A helical minibinder against a Desulfocurvus NifB/NifX protein

An arginine stood out on one helix of the target, a NifB/NifX family molybdenum-iron cluster-binding protein from Desulfocurvus, offering a charged tip and a long hydrocarbon stem. A neighbouring helix presented a lysine, a leucine and several small residues. All structures and binding effects described here were computed, and only experiments could confirm them.

Target sequence: MPDVIAVAAAGPDPGSPVEPVIGRADYFLFFDARGAFVRAQANPHRDLSQGSGTLVARMLIEAGARAVLGGNVGPKAALALRGAGVSVSCPHQGPAGEAVARFLAVERDLPGA

Starting binder: HKLTPSQKKLKKKLDKIIGSIVDGVTYALMDIVIELGKGKSREKARKLALAALEIIQGVQSFLNKQAEKIIKQQ

Structure prediction before any mutation:
Amino acid sequence: MPDVIAVAAAGPDPGSPVEPVIGRADYFLFFDARGAFVRAQANPHRDLSQGSGTLVARMLIEAGARAVLGGNVGPKAALALRGAGVSVSCPHQGPAGEAVARFLAVERDLPGA
Amino acid sequence: HKLTPSQKKLKKKLDKIIGSIVDGVTYALMDIVIELGKGKSREKARKLALAALEIIQGVQSFLNKQAEKIIKQQ
């Protein structure tokens, strides 16, 4: 399965702003390894009184995420993502597609340019 | 919907207890997953994490169902 980059977002398109809390985001947007937008997924767990963070983490892991971008992450979600070998990149703000571009640029510029 | 004030108070107490139990199970299982995943491929770590998350979700679902039964007896 192809690995994807997931972004917690307020809306279903790549211009939508990054959401401050990954477990409570309205949507997750998925991008391929080149940073191209693939699809949006509404967050079915956003309104849970408890347990949304681990359910969201499970959903993202099942979707093939290698990285998750957001404003912040709760401790249980972070632990689950770490356990699955998924990188968490916080904080981000502004358009989701731009957050992915910045994330990928940092990865490419590491060791020795 | 039709919860009385007494049932709402009981629900709040039960939700707090369930949250504590699920938190404890989550931290314990994920600590094990992280330790067992050291030196493993990403795919093996992913499978271990998903198995633990399924258990956590099952525990939470079961406890929520028991709480509903208790509240209905109020």

The binder's first helix lay along target Lys76 to Gly83, while its second met target Arg58, Ile61 and Ala84. Each step altered the parent sequence, the best binder so far.

The first step put isoleucine in place of Thr26, which rested on target Lys76, and arginine in place of Ala45, which grazed target Gly83 and Ala84. The pair was expected to enhance affinity and was carried forward. Ile26 added target Thr54, and Arg45 settled against target Ala84. Either larger side chain may have improved the fit.

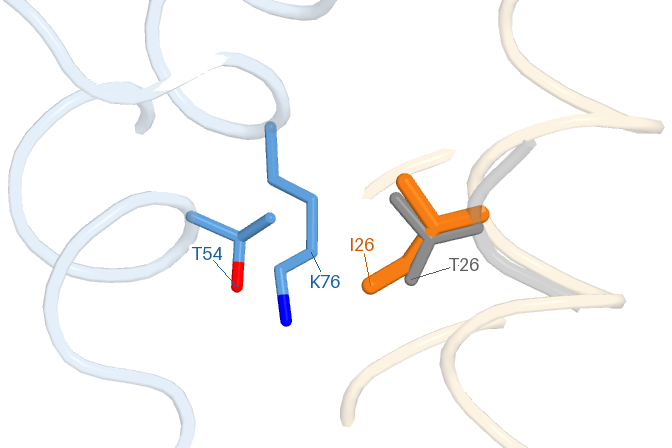
Isoleucine (orange) in place of Thr26 (gray), with target Thr54 and Lys76 (blue). Each close-up shows one of several predicted models, with close polar atoms joined by dashes; the text goes by what most predictions agree on, which may be fewer bonds.

Next came methionine in place of Asp23, which formed a salt bridge with target Lys76, and serine in place of Arg46, which hydrogen-bonded to the backbone of target Ile61. Predicted affinity fell sharply. Met23 lay against target Pro75 and Lys76, but Ser46 scarcely reached the surface. Losing both polar links probably outweighed the new packing.

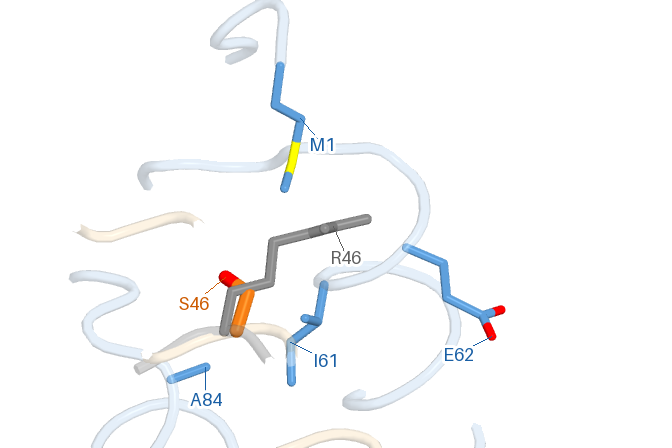
Serine in place of Arg46, with target Ile61 and Ala84.

The third step tried asparagine in place of Arg45, on target Ala84, and phenylalanine in place of Leu50, on target Ile61 and Glu62. A large reduction in affinity was expected. Asn45 kept its partner, while Phe50 exchanged target Ile61 for Arg58, suggesting that the ring fitted leucine's site poorly.

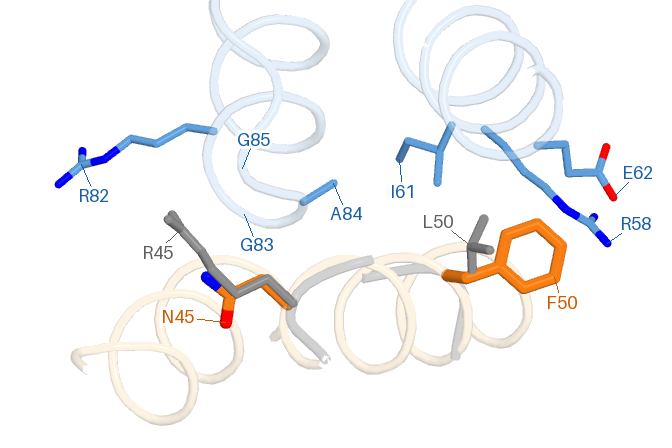
Phenylalanine and asparagine in place of Leu50 and Arg45, with target Arg58, Ile61 and Ala84.

Phenylalanine in place of Leu50 returned alongside methionine in place of Arg45 and isoleucine in place of Arg46, altering residues that met target Ile61, Glu62 and Ala84. This was expected to reduce affinity. The binder shifted, Phe50 met target Arg58 and Ala80, and binder Asp23 lost its salt bridge. Repacking one helix apparently disturbed the other.

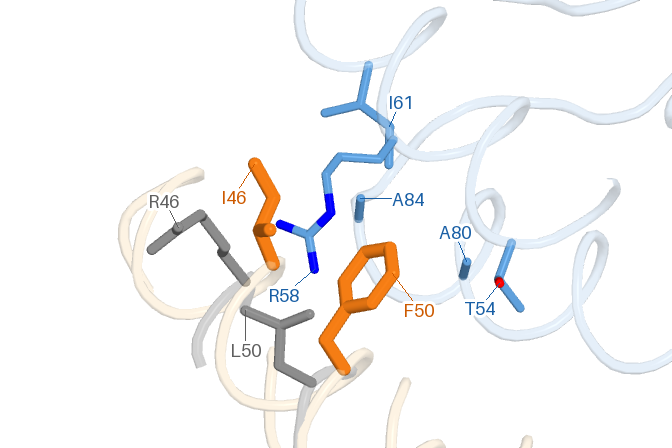
Isoleucine and phenylalanine in place of Arg46 and Leu50, with the parent overlaid on the new pose near target Arg58 and Ile61.

The fifth step put histidine in place of Arg42, salt-bridged to target Asp3, and isoleucine in place of Leu53, which touched target Thr54, Arg58 and Ala80. Expected affinity declined. His42 met target Pro2 and Gly85 without the bridge, and Ile53 retained only target Arg58. Lost charge pairing or sparser packing could have been responsible.

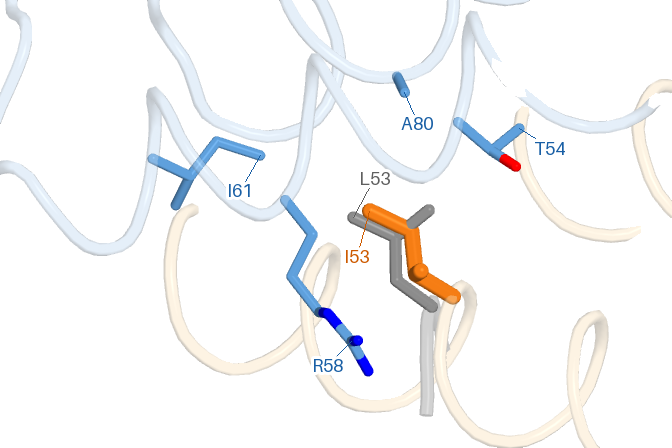
Isoleucine in place of Leu53, with target Thr54, Arg58 and Ala80.

The sixth combined phenylalanine in place of Leu53, asparagine in place of Gly19, which brushed target Gln50, and aspartate in place of Gln57, which touched target Leu55 and hydrogen-bonded to target Arg58. Predicted affinity held steady, and the parent sequence stayed. Phe53 kept leucine's partners, and binder Asp57 and Glu54 formed salt bridges with target Arg58. Packing lost by binder Ile26 and Ile34 may have offset this.

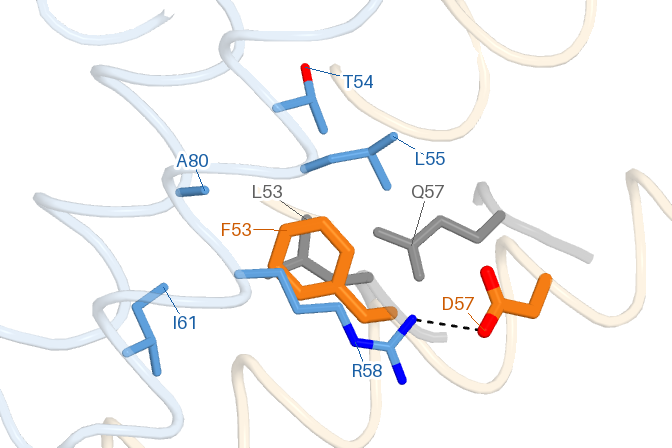
Phenylalanine and aspartate in place of Leu53 and Gln57, with target Thr54, Arg58 and Ala80.

Then came glutamate in place of Asp15, which skimmed target Gln50, with arginine in place of Leu50 and tryptophan in place of Leu53, the leucines lying along the target's Arg58 helix. These were expected to reduce affinity greatly. No reliable bound arrangement emerged, so crowding by the larger side chains remained a conjecture.

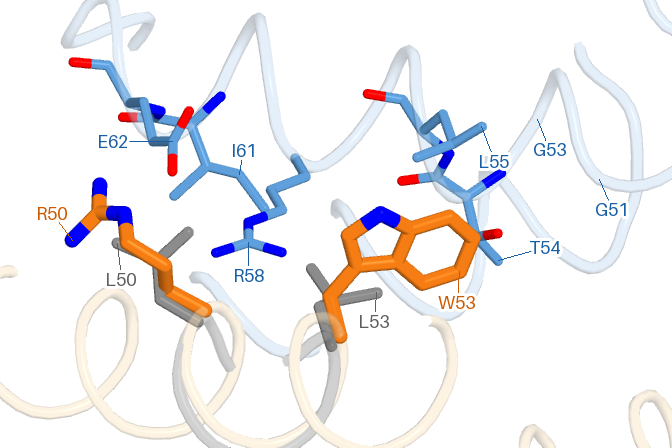
Tryptophan and arginine in place of Leu53 and Leu50, overlaid on the parent's pose near target Arg58 and Ile61.

The eighth step placed proline in place of that peripheral Asp15 and phenylalanine in place of Met30, which covered target Leu79 and Ala80. Little difference in affinity was expected, and neither change was kept. Phe30 covered the same residues, apparently a comparable hydrophobic fit, although binder Ile34 and Leu53 lost some packing.

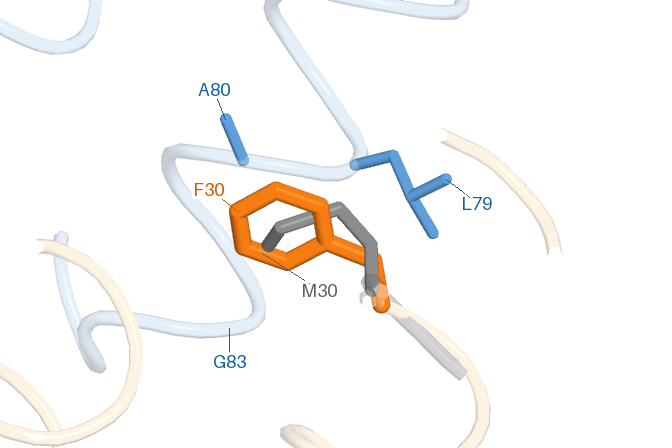
Phenylalanine in place of Met30, with target Leu79 and Ala80.

The ninth revisited target Arg58's partners, with phenylalanine in place of Leu53 and aspartate in place of Gln57, adding glutamate in place of Lys44, which had no lasting contact. Computed affinity was essentially unchanged, leaving the parent sequence standing. Glu44 stayed unengaged, and the sixth step's trade of packing for salt bridges recurred.

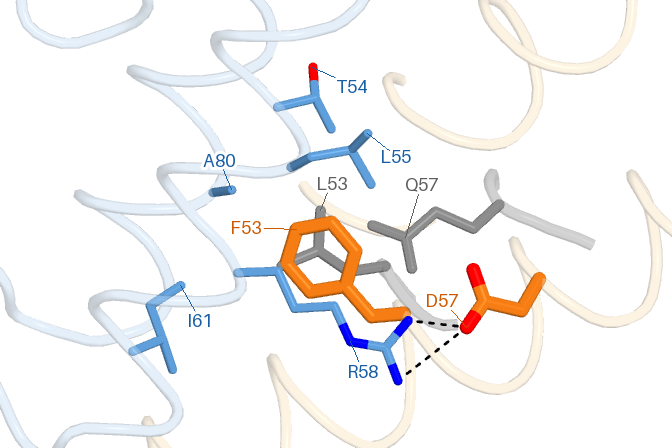
Phenylalanine and aspartate in place of Leu53 and Gln57, with target Leu55, Arg58 and Ala80.

Alanine in place of Asp23 and threonine in place of Tyr27 next altered the partners of target Lys76 and Leu79. Expected affinity dropped steeply. Both shorter side chains only grazed those residues, and the salt bridge vanished, suggesting that this patch needed charge, reach or both.

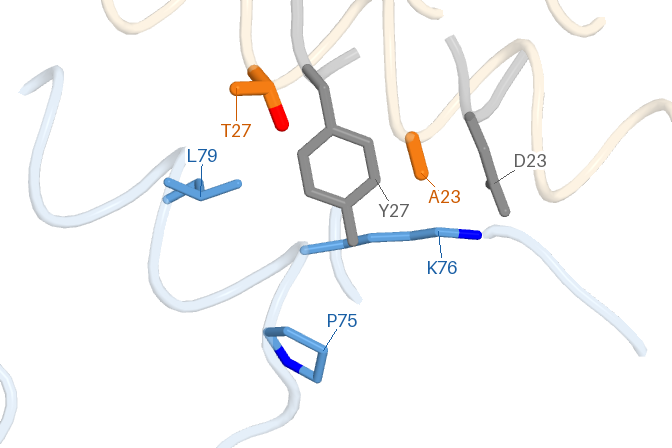
Threonine and alanine in place of Tyr27 and Asp23, with target Lys76 and Leu79.

The eleventh step put phenylalanine in place of Glu43, which brushed target Met1, and valine and tryptophan in place of Arg46 and Leu50, both on target Ile61. The set was expected to reduce affinity severely. The binder could not be placed with confidence, leaving no contacts to explain the result.

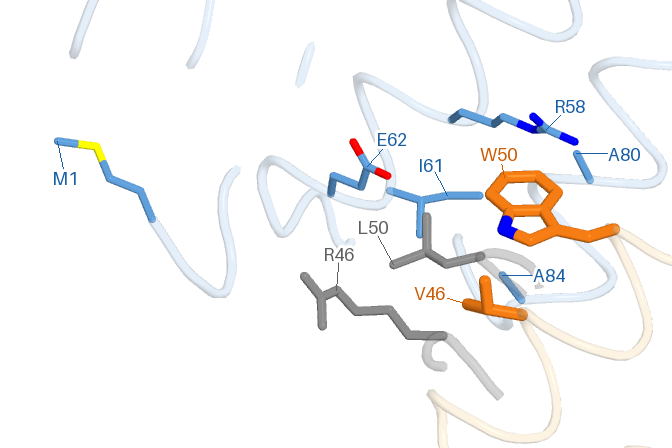
Valine and tryptophan in place of Arg46 and Leu50, with target Ile61 and Glu62.

The twelfth restored threonine in place of Ile26, on target Thr54 and Lys76, and alanine in place of Arg45, on target Ala84, adding proline in place of Tyr27, on target Leu79. Much weaker binding was predicted. The first step's contacts receded, and Pro27 hardly reached target Leu79. Lacking a backbone amide hydrogen, proline may also have strained the helix.

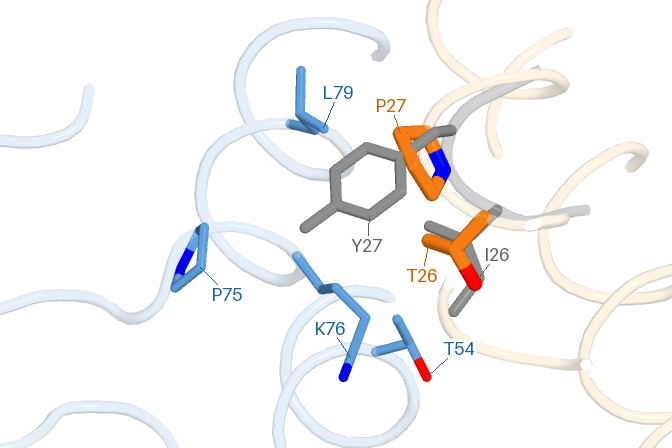
Threonine and proline in place of Ile26 and Tyr27, with target Thr54, Lys76 and Leu79.

Aspartate in place of Gly19, beside target Gln50, then accompanied threonine in place of Arg45, on target Ala84. Reduced affinity was expected. Asp19 gained a hydrogen bond to target Gln50 and Thr45 kept its partner, so the contacts offered no clear explanation.

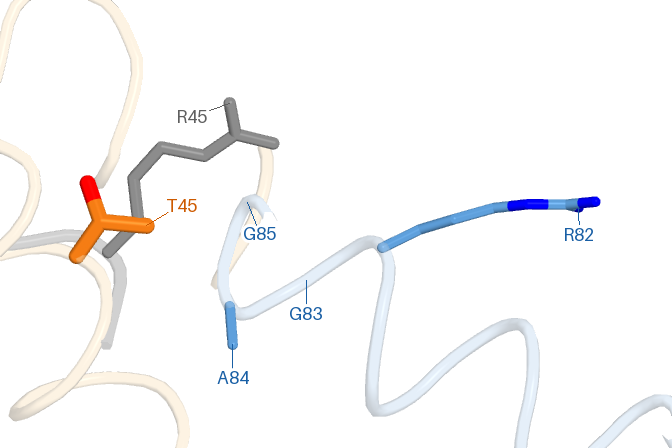
Threonine in place of Arg45, with target Arg82 and Ala84.

The fourteenth step put phenylalanine in place of both Met30 and Leu53, which shared target Ala80, and leucine in place of Gln66, which lacked a steady partner. This was expected to enhance affinity and became the parent sequence. Phe30 covered target Leu79 and Ala80, Phe53 met target Arg58 and Ala80, and binder Glu54 paired with that arginine. Two rings around a small alanine may have filled space better than one, although Leu66, still unengaged, could have contributed indirectly.

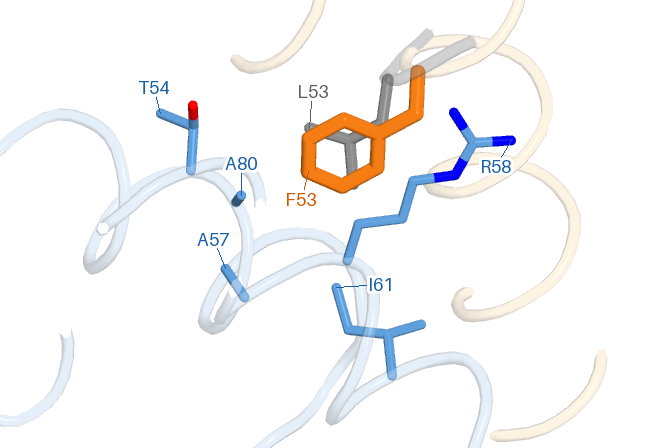
Phenylalanine in place of Leu53, with target Arg58 and Ala80.

Next, lysine in place of Glu54 and aspartate in place of Gln57 altered both polar partners of target Arg58. Expected affinity hardly moved, and neither was adopted. Lys54 barely met the arginine while Asp57 took over the salt bridge, suggesting that either position could supply the acid.

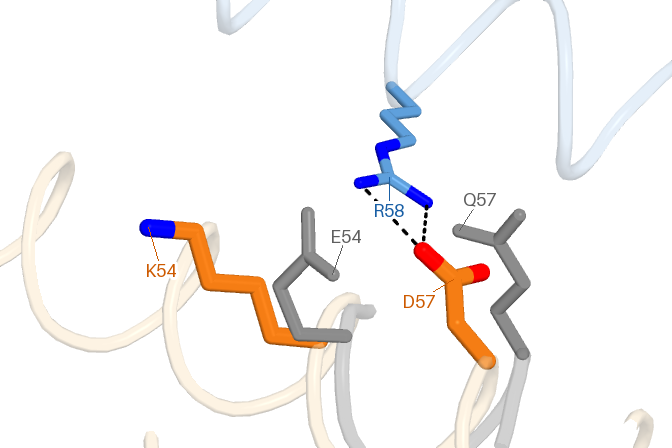
Aspartate and lysine in place of Gln57 and Glu54, with target Arg58.

The sixteenth step tried proline in place of Tyr27, on target Lys76 and Leu79; lysine in place of Arg45, now hydrogen-bonded to target Arg82's backbone; and leucine in place of Phe53, on target Arg58 and Ala80. Together they were expected to reduce affinity. Leu53 added target Thr54, but Pro27 lost most of tyrosine's packing and Lys45 lacked the hydrogen bond, both plausible costs.

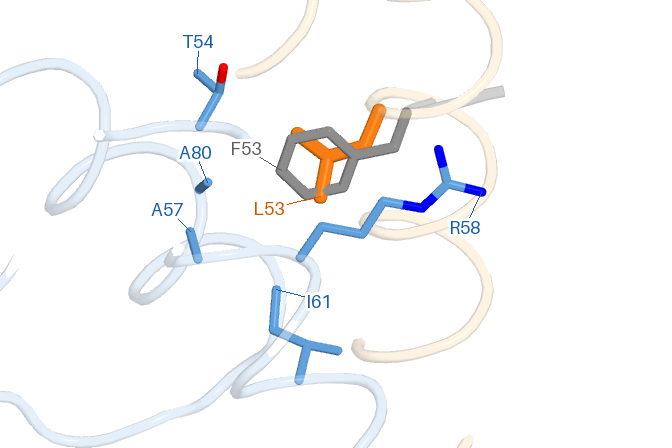
Leucine in place of Phe53, with target Thr54, Arg58 and Ala80.

Aspartate in place of Gln57, hydrogen-bonded to target Arg58, was then paired with alanine in place of Gly58, which had no stable contact. Affinity was expected to stay level, and the parent sequence remained. Binder Ala58 stayed unengaged, while Asp57 formed a salt bridge that perhaps added little because binder Glu54 already supplied one.

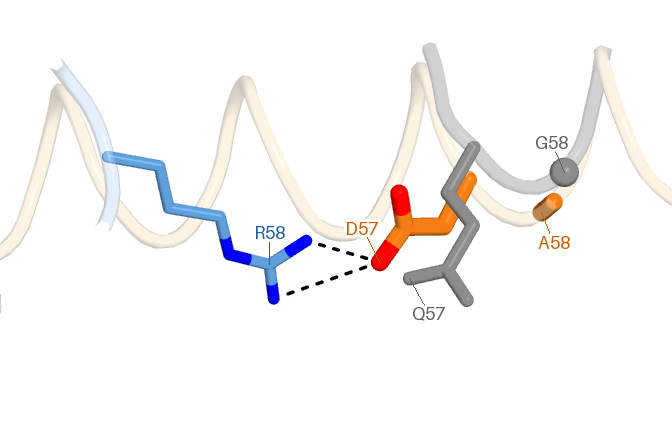
Aspartate and alanine in place of binder Gln57 and Gly58, with target Arg58.

The best design came from the fourteenth step and carried Ile26, Phe30, Arg45, Phe53 and Leu66. Its interface was modelled confidently, and its predicted affinity far exceeded that of the starting binder.

Final binder: HKLTPSQKKLKKKLDKIIGSIVDGVIYALFDIVIELGKGKSREKRRKLALAAFEIIQGVQSFLNKLAEKIIKQQ

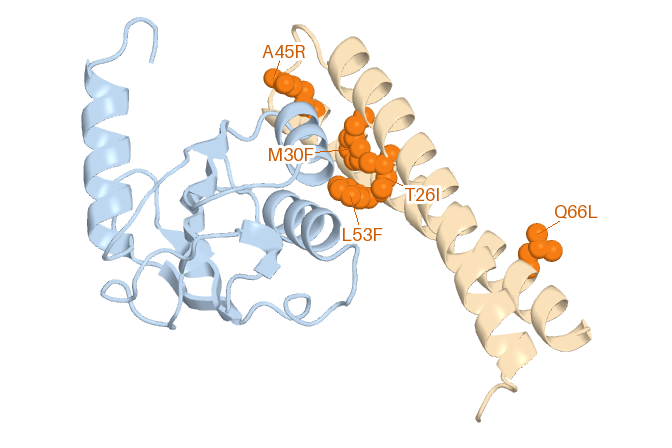
The final complex, with the target pale blue, the binder pale orange and the changed side chains as orange spheres.

On the binder's first helix, the predictions favored an acid at position 23 facing target Lys76, followed by hydrophobic cover from Ile26, Tyr27 and Phe30 across target Lys76, Leu79 and Ala80. On the second, they favored Arg42 near target Asp3, Arg45 beside target Arg82 and Ala84, a retained Arg46, Leu50 on target Ile61, and Phe53 between target Arg58 and Ala80. One acidic partner for target Arg58 appeared sufficient. They disfavored combinations that removed Asp23 or those binder arginines, put threonine or proline at position 27, or enlarged Leu50. Because changes always came in groups, each single preference remained an inference.